The target is human C-X-C motif chemokine 13: VLEVYYTSLRCRCVQESSVFIPRRFIDRIQILPRGNGCPRKEIIVWKKNKSIVCVDPQAEWIQRMMEVLRKRSSSTLPVPVFKRKIP

The starting antibody Fv, with heavy (HC) and light (LC) chains each numbered sequentially: VH: QVQLVQSGAEVKKPGASVKVSCKGSGYNFTGDYMHWVRQAPGQRLEWIGEIFPLNGKTRYNQKFKGRVTLTVDISASTAYMELSSLRSEDTAVYYCARDRDGSIPMAIWGQGTLVTVSS VL: DVVMTQSPLSLPVTPGEPASISCRSSQSLMDDFGFYLVNWYLQKPGQSPQLLIYGVTYRFSGVPDRFSGSGSGTDFTLKISRVEAEDVGVYYCMQYLEYPDTFGQGTKVEIK

Backbone model:
Amino acid sequence: VLEVYYTSLRCRCVQESSVFIPRRFIDRIQILPRGNGCPRKEIIVWKKNKSIVCVDPQAEWIQRMMEVLRKRSSSTLPVPVFKRKIP
Amino acid sequence: QVQLVQSGAEVKKPGASVKVSCKGSGYNFTGDYMHWVRQAPGQRLEWIGEIFPLNGKTRYNQKFKGRVTLTVDISASTAYMELSSLRSEDTAVYYCARDRDGSIPMAIWGQGTLVTVSS
Amino acid sequence: DVVMTQSPLSLPVTPGEPASISCRSSQSLMDDFGFYLVNWYLQKPGQSPQLLIYGVTYRFSGVPDRFSGSGSGTDFTLKISRVEAEDVGVYYCMQYLEYPDTFGQGTKVEIK
């Protein structure tokens, strides 16, 4: 019996982009840790033009951006970051 | 495929105004900033300002503030730049340029509109 | 305003040879995430500018890989690894960290 697992069905993202997005175009960043039926971390960027982009967590630019955000307190973050569902 | 088509060349006298149009097609017109840039003969490119079509908000290079007005007509997918109180030094090619995908600044440019100011 | 200064202003080249264009800014172009906000454009004869590189190093869609960008702080470079005849025109750097966005003087690349 061949079983096929659709783990991406619980994931928010179908396709991921590596295209650099400068901060001035970013409204907010949503980080979804692995779990709740998704086996991978997801990074969703909400752009000021009202579009939403799933960002490849392995892209160099997003890793650099996340490192900066990790090192700062919440009161100094350059963009809002949500680690849960955005209302 | 040409995404930004500008209006034709203009000849104006000093003191007059000019309004250049830039019609967008093939993309989400309201989702990308539209910029205006000019190039006088033998001179560098010069940023005039930007407009976000979704809400009409503008930002102007202070050099032109008071003389330039940027507007959009969303139903026509067209951006406009109006420059008043023209002087001979305003003779230039005027370009519209749009961001791409709300993330890549001034990625797509119109063909340019020559504005000549002479007495 | 941030001043962008290009060198050289004129660059005669032989097809197949490398070319390098420098752009220097009057202040650091680093944003609050550590990224430098510089684009490179090519204006071919009789045409409007076309984007080559954005964010210092990122090639725009459809741009050949012979074009590359580098730099940090106030010093930025566009390199063409093997110049082709279609690469002639005027190259501009642009900064978009601080309003107003500002361009360099241009570097005219031509076949010698």
């Amino acid at each position: 019996v061949l079983e096929v697992y659709y783990t991406s069905l619980r994931c928010r993202c179908v396709q991921e982009s590596s295209v650099f997005i400068p901060r001035r175009f970013i409204d907010r960043i949503q980080i979804l840790p692995r779990g709740n039926g998704c086996p991978r971390k997801e990074i969703i960027v909400w752009k000021k033009n009202k579009s939403i982009v799933c960002v490849d967590p392995q892209a160099e630019w997003i890793q650099r951006m996340m490192e900066v955000l990790r090192k700062r307190s919440s009161s100094t973050l350059p963009v809002p970051v949500f680690k849960r569902k955005i209302p | 495929q040409v995404q930004l088509v500008q209006s034709g060349a203009e000849v104006k006298k000093p003191g007059a105004s000019v309004k250049v149009s830039c019609k967008g097609s093939g993309y989400n017109f309201t989702g990308d900033y539209m910029h205006w840039v000019r190039q006088a003969p033998g001179q560098r490119l010069e940023w005039i300002g930007e407009i976000f079509p979704l809400n009409g908000k503008t930002r102007y290079n202070q050099k032109f503030k008071g003389r330039v007005t940027l507007t959009v007509d969303i139903s026509a997918s067209t951006a406009y730049m109006e420059l008043s109180s023209l002087r001979s030094e305003d003779t230039a090619v005027y370009y519209c340029a749009r961001d791409r995908d709300g993330s890549i600044p001034m990625a797509i440019w119109g063909q340019g509109t020559l504005v000549t100011v002479s007495s | 305003d941030v001043v962008m200064t290009q060198s050289p202003l004129s660059l005669p080249v032989t097809p197949g040879e490398p070319a390098s264009i420098s752009c220097r800014s009057s202040q650091s172009l680093m944003d609050d995430f550590g990224f430098y906000l510089v684009n490179w454009y090519l204006q071919k004869p009789g045409q409007s500018p076309q984007l080559l590189i954005y964010g210092v190093t990122y090639r725009f869609s459809g741009v050949p890989d012979r074009f590359s960008g580098s730099g940090s702080g106030t010093d930025f470079t566009l390199k063409i690894s093997r110049v082709e005849a279609e690469d002639v025109g005027v190259y501009y750097c642009m900064q978009y960290l601080e309003y107003p966005d500002t361009f360099g003087q241009g570097t005219k690349v031509e076949i010698k």

Every structure and change in binding here is computed, not measured.

The first mutant is HC Pro105→Gly + LC Phe33→Trp. The proline rests on target Phe25, and the phenylalanine on Arg23, Met65, Val68, Leu69, Pro78 and Val79 (residues without HC or LC are the target's). The bottom line is poorer predicted binding than the start, which remains the reference. No reliable pose emerges; a floppier loop or an oversized indole could be responsible.

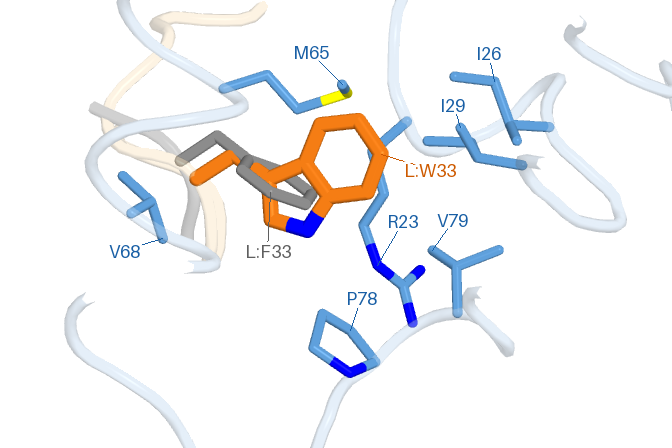
LC Phe33→Trp near Arg23 and Met65, with the old side chain gray, the new one orange and target residues blue. Only one of the repeated predictions is pictured each time, with dashes for its possible hydrogen bonds; some don't hold up in repeat predictions, and the text doesn't count them.

HC Gly102→Trp + LC Phe35→Ile + LC Tyr54→Asn changes a glycine grazing Phe25, Lys47 and Asn49, and two rings on Phe20. LC Phe35 also meets helical Trp61, Arg64 and Met65. The swaps sharply reduce predicted affinity. The pose is uncertain, but stripping aromatic cover from Phe20 may contribute.

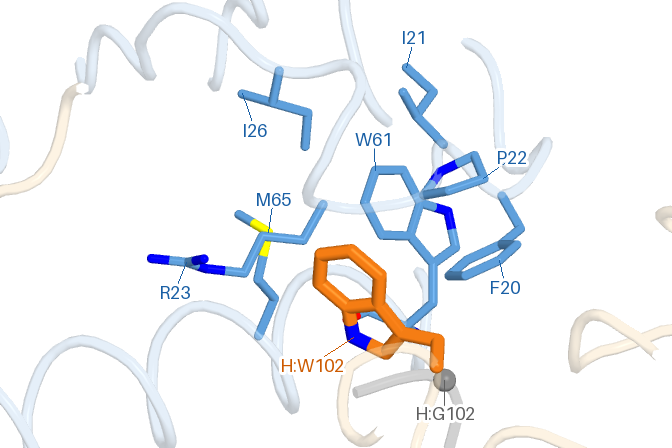
HC Gly102→Trp, with the old binder laid onto the new pose and Phe20, Ile21 and Trp61 drawn.

HC Pro105→Gly + LC Phe35→Asn replaces the residues lying against Phe25 and the Phe20–Trp61 patch, respectively. This gives a large predicted affinity loss, without a dependable pose. Both swaps remove nonpolar surface, perhaps more than this interface can spare.

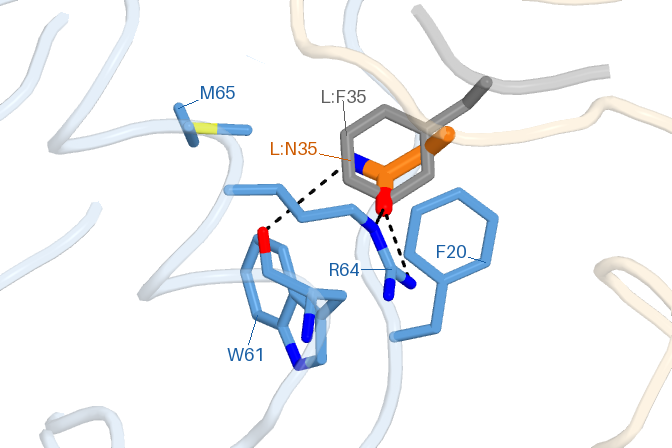
LC Phe35→Asn beside Phe20 and Trp61.

LC Phe35→Tyr + LC Tyr58→Val alters two neighbors of Phe20, the second also hydrogen-bonded to Glu60. Built from the reference, it is predicted to be much the weaker binder. Its placement is unresolved, though valine cannot keep that bond, and the added hydroxyl may be awkward to bury.

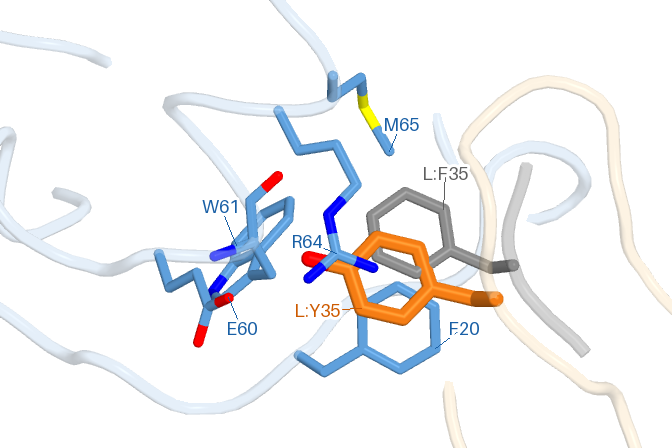
LC Phe35→Tyr with Phe20, Glu60 and Trp61.

In HC Gly31→Ser + LC Phe33→Leu, the glycine has a backbone hydrogen bond to Asn49, and the ring lies among Arg23, Met65 and Leu69. Introduced into the reference, the pair tightens predicted binding and is carried forward. Serine keeps the bond; leucine keeps those neighbors while giving up Val68, Pro78 and Val79. HC Ile104 and LC Tyr54 now reach Val19. A smaller hydrophobe may seat the antibody better, though neither swap is tested alone.

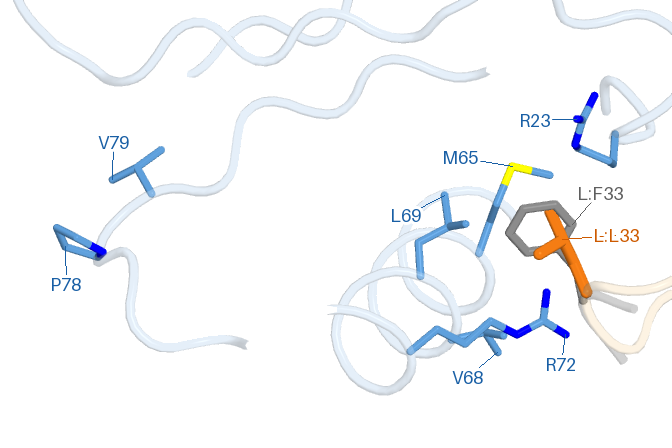
LC Phe33→Leu among Arg23, Met65 and Leu69.

HC Thr30→Ile + HC Asp101→Asn changes a threonine with no lasting target contact and an aspartate with a backbone hydrogen bond to Lys47. On balance, predicted binding is essentially unaffected, and the reference stays. Isoleucine finds no partner and asparagine keeps the bond, suggesting the charge is dispensable.

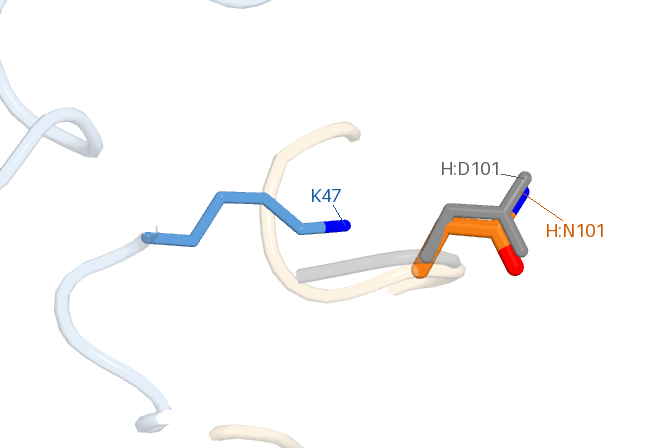
HC Asp101→Asn beside Lys47.

LC Phe35→Trp + LC Gly55→Ile enlarges both the ring on the Phe20–Trp61 patch and a glycine brushing Phe20. These substitutions greatly reduce predicted affinity. With no trustworthy pose, crowding around Phe20 is only a guess.

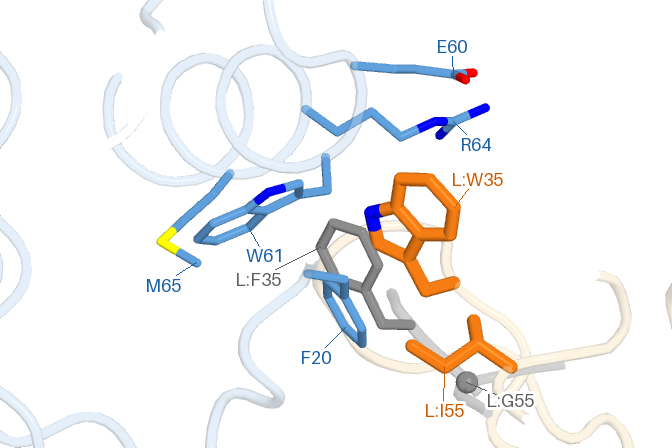
LC Phe35→Trp + LC Gly55→Ile around Phe20 and Trp61.

In HC Gly56→Leu + LC Tyr96→Asp, the glycine has no regular partner, while the tyrosine touches Phe25 and makes a backbone hydrogen bond to Arg24. The result is a predicted affinity gain and a new reference. Aspartate forms a salt bridge with Arg24; leucine stays off the target. Elsewhere, HC Leu54 meets Asn49, HC Asp99 meets Phe25 and LC Asp32 pairs with Arg72, although LC Leu37 leaves Phe20 and Pro22. Matching this basic surface with an acid is a plausible explanation, but the leucine could help indirectly.

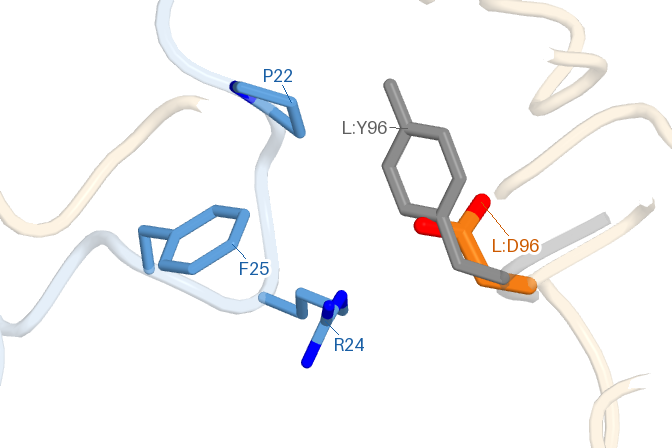
LC Tyr96→Asp with Pro22, Arg24 and Phe25.

LC Leu33→His + LC Phe35→Val changes the CDR-L1 hydrophobes that share Met65 and reach Leu69 and Phe20, respectively. Against the reference, this is by far the weaker predicted binder. No convincing pose is found; polar histidine and short valine may cover this greasy surface poorly.

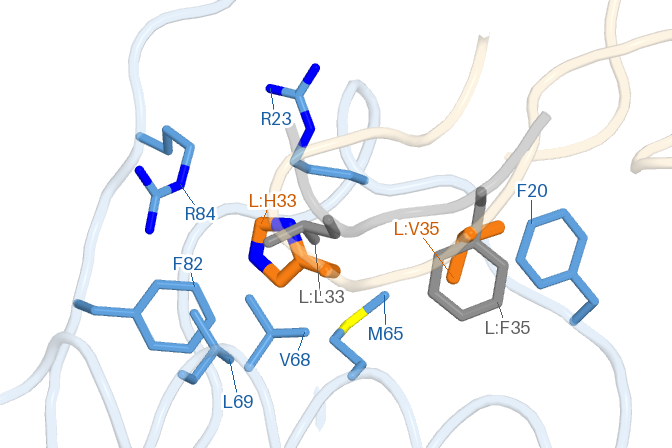
LC Leu33→His + LC Phe35→Val near Phe20, Met65 and Leu69.

LC Tyr54→Val + LC Tyr58→Ile replaces two rings on Phe20. The first, a framework residue, hydrogen-bonds to the Phe20 backbone, and the second to Glu60. Together the swaps loosen predicted binding severely. The geometry is uncertain, but aliphatic side chains cannot supply those bonds, so hydrophobicity alone seems insufficient.

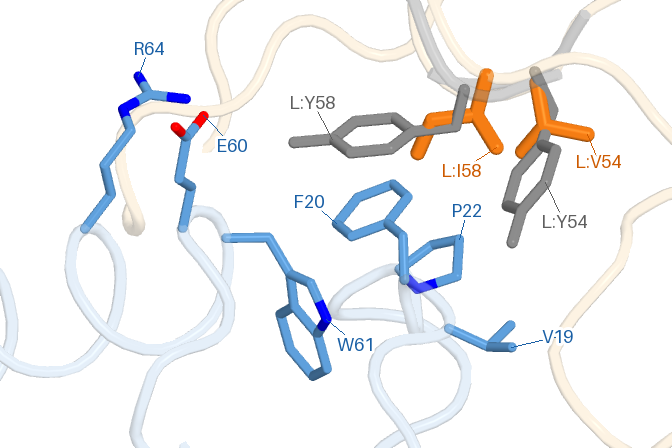
LC Tyr54→Val + LC Tyr58→Ile around Phe20, Pro22 and Glu60.

LC Val38→Leu + LC Val56→Ala + LC Asp101→Phe involves three residues without persistent target contacts. The upshot is improved predicted binding, and all three join the reference. The phenylalanine lies against Arg24, and LC Asp32 and LC Leu33 reach Pro78, while the Arg72 salt bridge goes. An aromatic face suits arginine and may explain the gain, though the other swaps could adjust the loops.

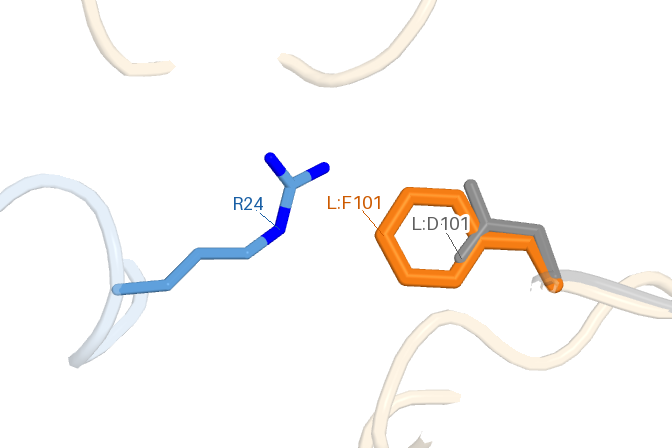
LC Asp101→Phe beside Arg24.

HC Ser31→Gln + HC Ile104→Trp + LC Phe35→Asn changes the backbone partner of Asn49, a residue skimming Val19 and Phe25, and the ring on the Phe20–Trp61 patch. Predicted affinity comes out near parity, so the reference stands. Glutamine keeps the bond and tryptophan settles on Val19. Asparagine loses Trp61 and Met65 but holds Phe20 and hydrogen-bonds to Arg64. The new contacts may offset the lost packing.

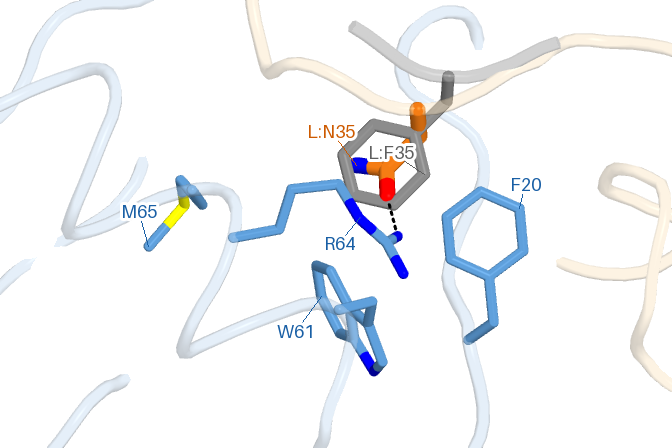
LC Phe35→Asn with Phe20 and Arg64.

LC Phe35→Ile + LC Tyr54→Trp replaces that same ring and the tyrosine bonded to the Phe20 backbone. Made from the reference, it is the weaker predicted binder. Isoleucine misses Met65, and tryptophan touches Val19 and Phe20 without the hydrogen bond. CDR-L1 also loses its backbone bonds to Arg64 and Arg72, so weakened polar anchoring is a likely cause.

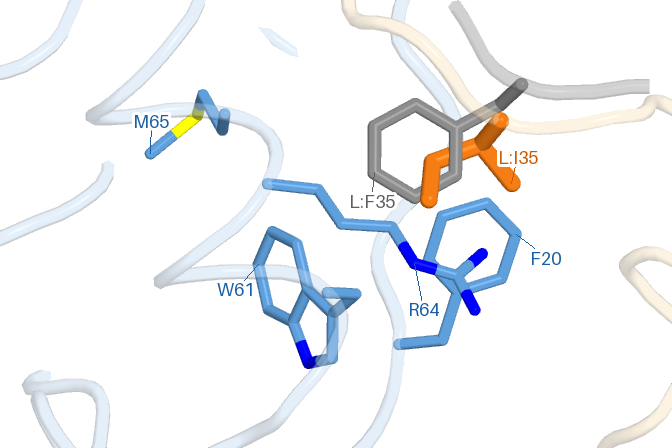
LC Phe35→Ile among Phe20, Trp61 and Met65.

In LC Gly34→Thr + LC Tyr58→Arg, the glycine has a backbone bond to Arg64, while the tyrosine covers Phe20 and Trp61 and hydrogen-bonds to Glu60 and Arg64. Placed in the reference, the pair loosens predicted binding drastically. Threonine keeps its bond and adds Val68, but arginine retains only Phe20. Losing the tyrosine's bonds and putting positive charge near Arg64 probably hurts; threonine might also strain the loop.

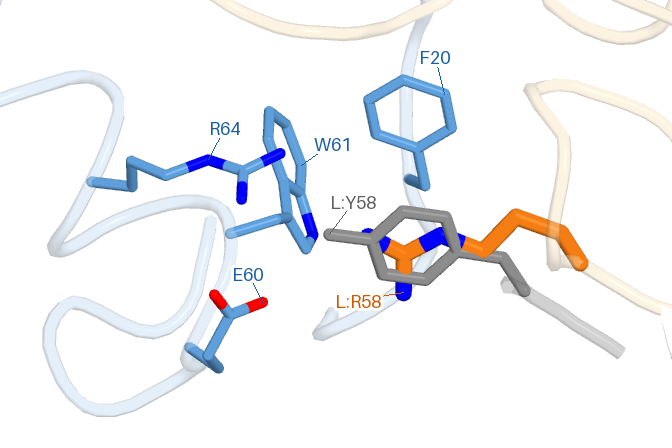
LC Tyr58→Arg with Phe20, Glu60 and Arg64.

HC Gly102→Tyr + LC Phe35→Thr changes the glycine grazing Phe25, Lys47 and Asn49, and the ring spanning Phe20 and the helix. The net result is poorer predicted binding. Tyrosine engages Phe25 and Lys47 through Asn49, but HC Ser31 and HC Phe52 lose their hold there. Threonine keeps just Phe20 and Met65. The added bulk may displace useful contacts while the helix loses cover.

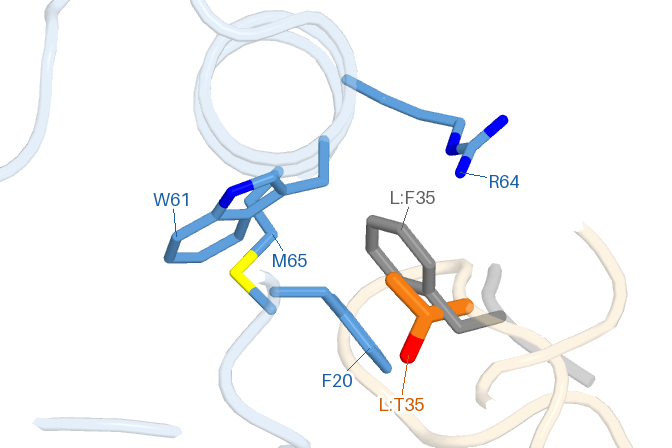
LC Phe35→Thr near Phe20 and Met65.

HC Pro105→Gly + LC Phe35→Asn returns on the current reference, where the proline only brushes Arg24 and Phe25 and the ring still spans Phe20 and the helix. Here the pair roughly preserves predicted binding, and the reference is retained. Glycine remains peripheral, while asparagine touches Phe20 and bonds to Arg64. The same swaps were very costly at the start, so intervening changes, perhaps those around Arg24, seem to make the interface more forgiving.

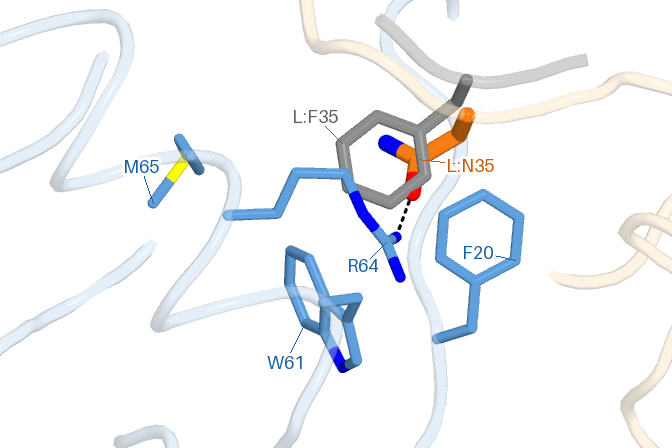
LC Phe35→Asn among Phe20, Trp61 and Arg64.

The best design, predicted to bind far better than the start, carries HC Gly31→Ser + HC Gly56→Leu + LC Phe33→Leu + LC Val38→Leu + LC Val56→Ala + LC Tyr96→Asp + LC Asp101→Phe: VH: QVQLVQSGAEVKKPGASVKVSCKGSGYNFTSDYMHWVRQAPGQRLEWIGEIFPLNLKTRYNQKFKGRVTLTVDISASTAYMELSSLRSEDTAVYYCARDRDGSIPMAIWGQGTLVTVSS VL: DVVMTQSPLSLPVTPGEPASISCRSSQSLMDDLGFYLLNWYLQKPGQSPQLLIYGATYRFSGVPDRFSGSGSGTDFTLKISRVEAEDVGVYYCMQDLEYPFTFGQGTKVEIK

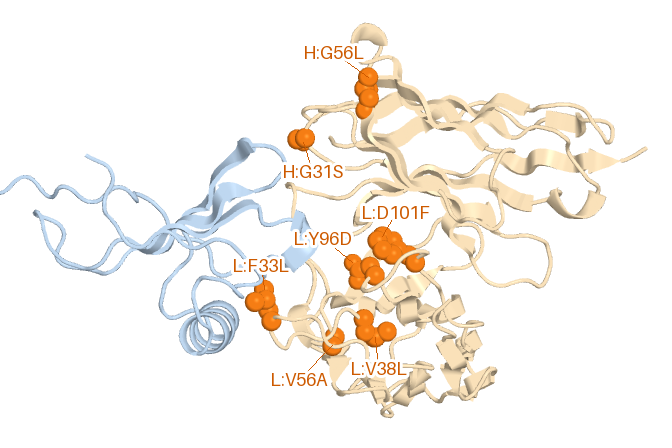
The final complex, with the target pale blue, the binder pale orange and side chains changed from the start as orange spheres.

The predictions favor aromatic cover for Phe20 and the neighboring helix: phenylalanine at LC 35 and hydrogen-bonding tyrosines at LC 54 and LC 58. They also favor leucine at LC 33 against Met65 and Leu69, and acids at LC 96 and HC 99 plus a ring at LC 101 around Arg24. HC 31 and HC 101 hold Asn49 and Lys47 through backbone bonds and tolerate some side-chain variation.

Since swaps always come in groups, individual blame is tentative. Still, the predictions argue against replacing either tyrosine, putting tryptophan or histidine at LC 33, or enlarging the glycines at HC 102, LC 34 and LC 55. At LC 35, only asparagine substitutes without a predicted loss, and only once the rest of the interface has improved.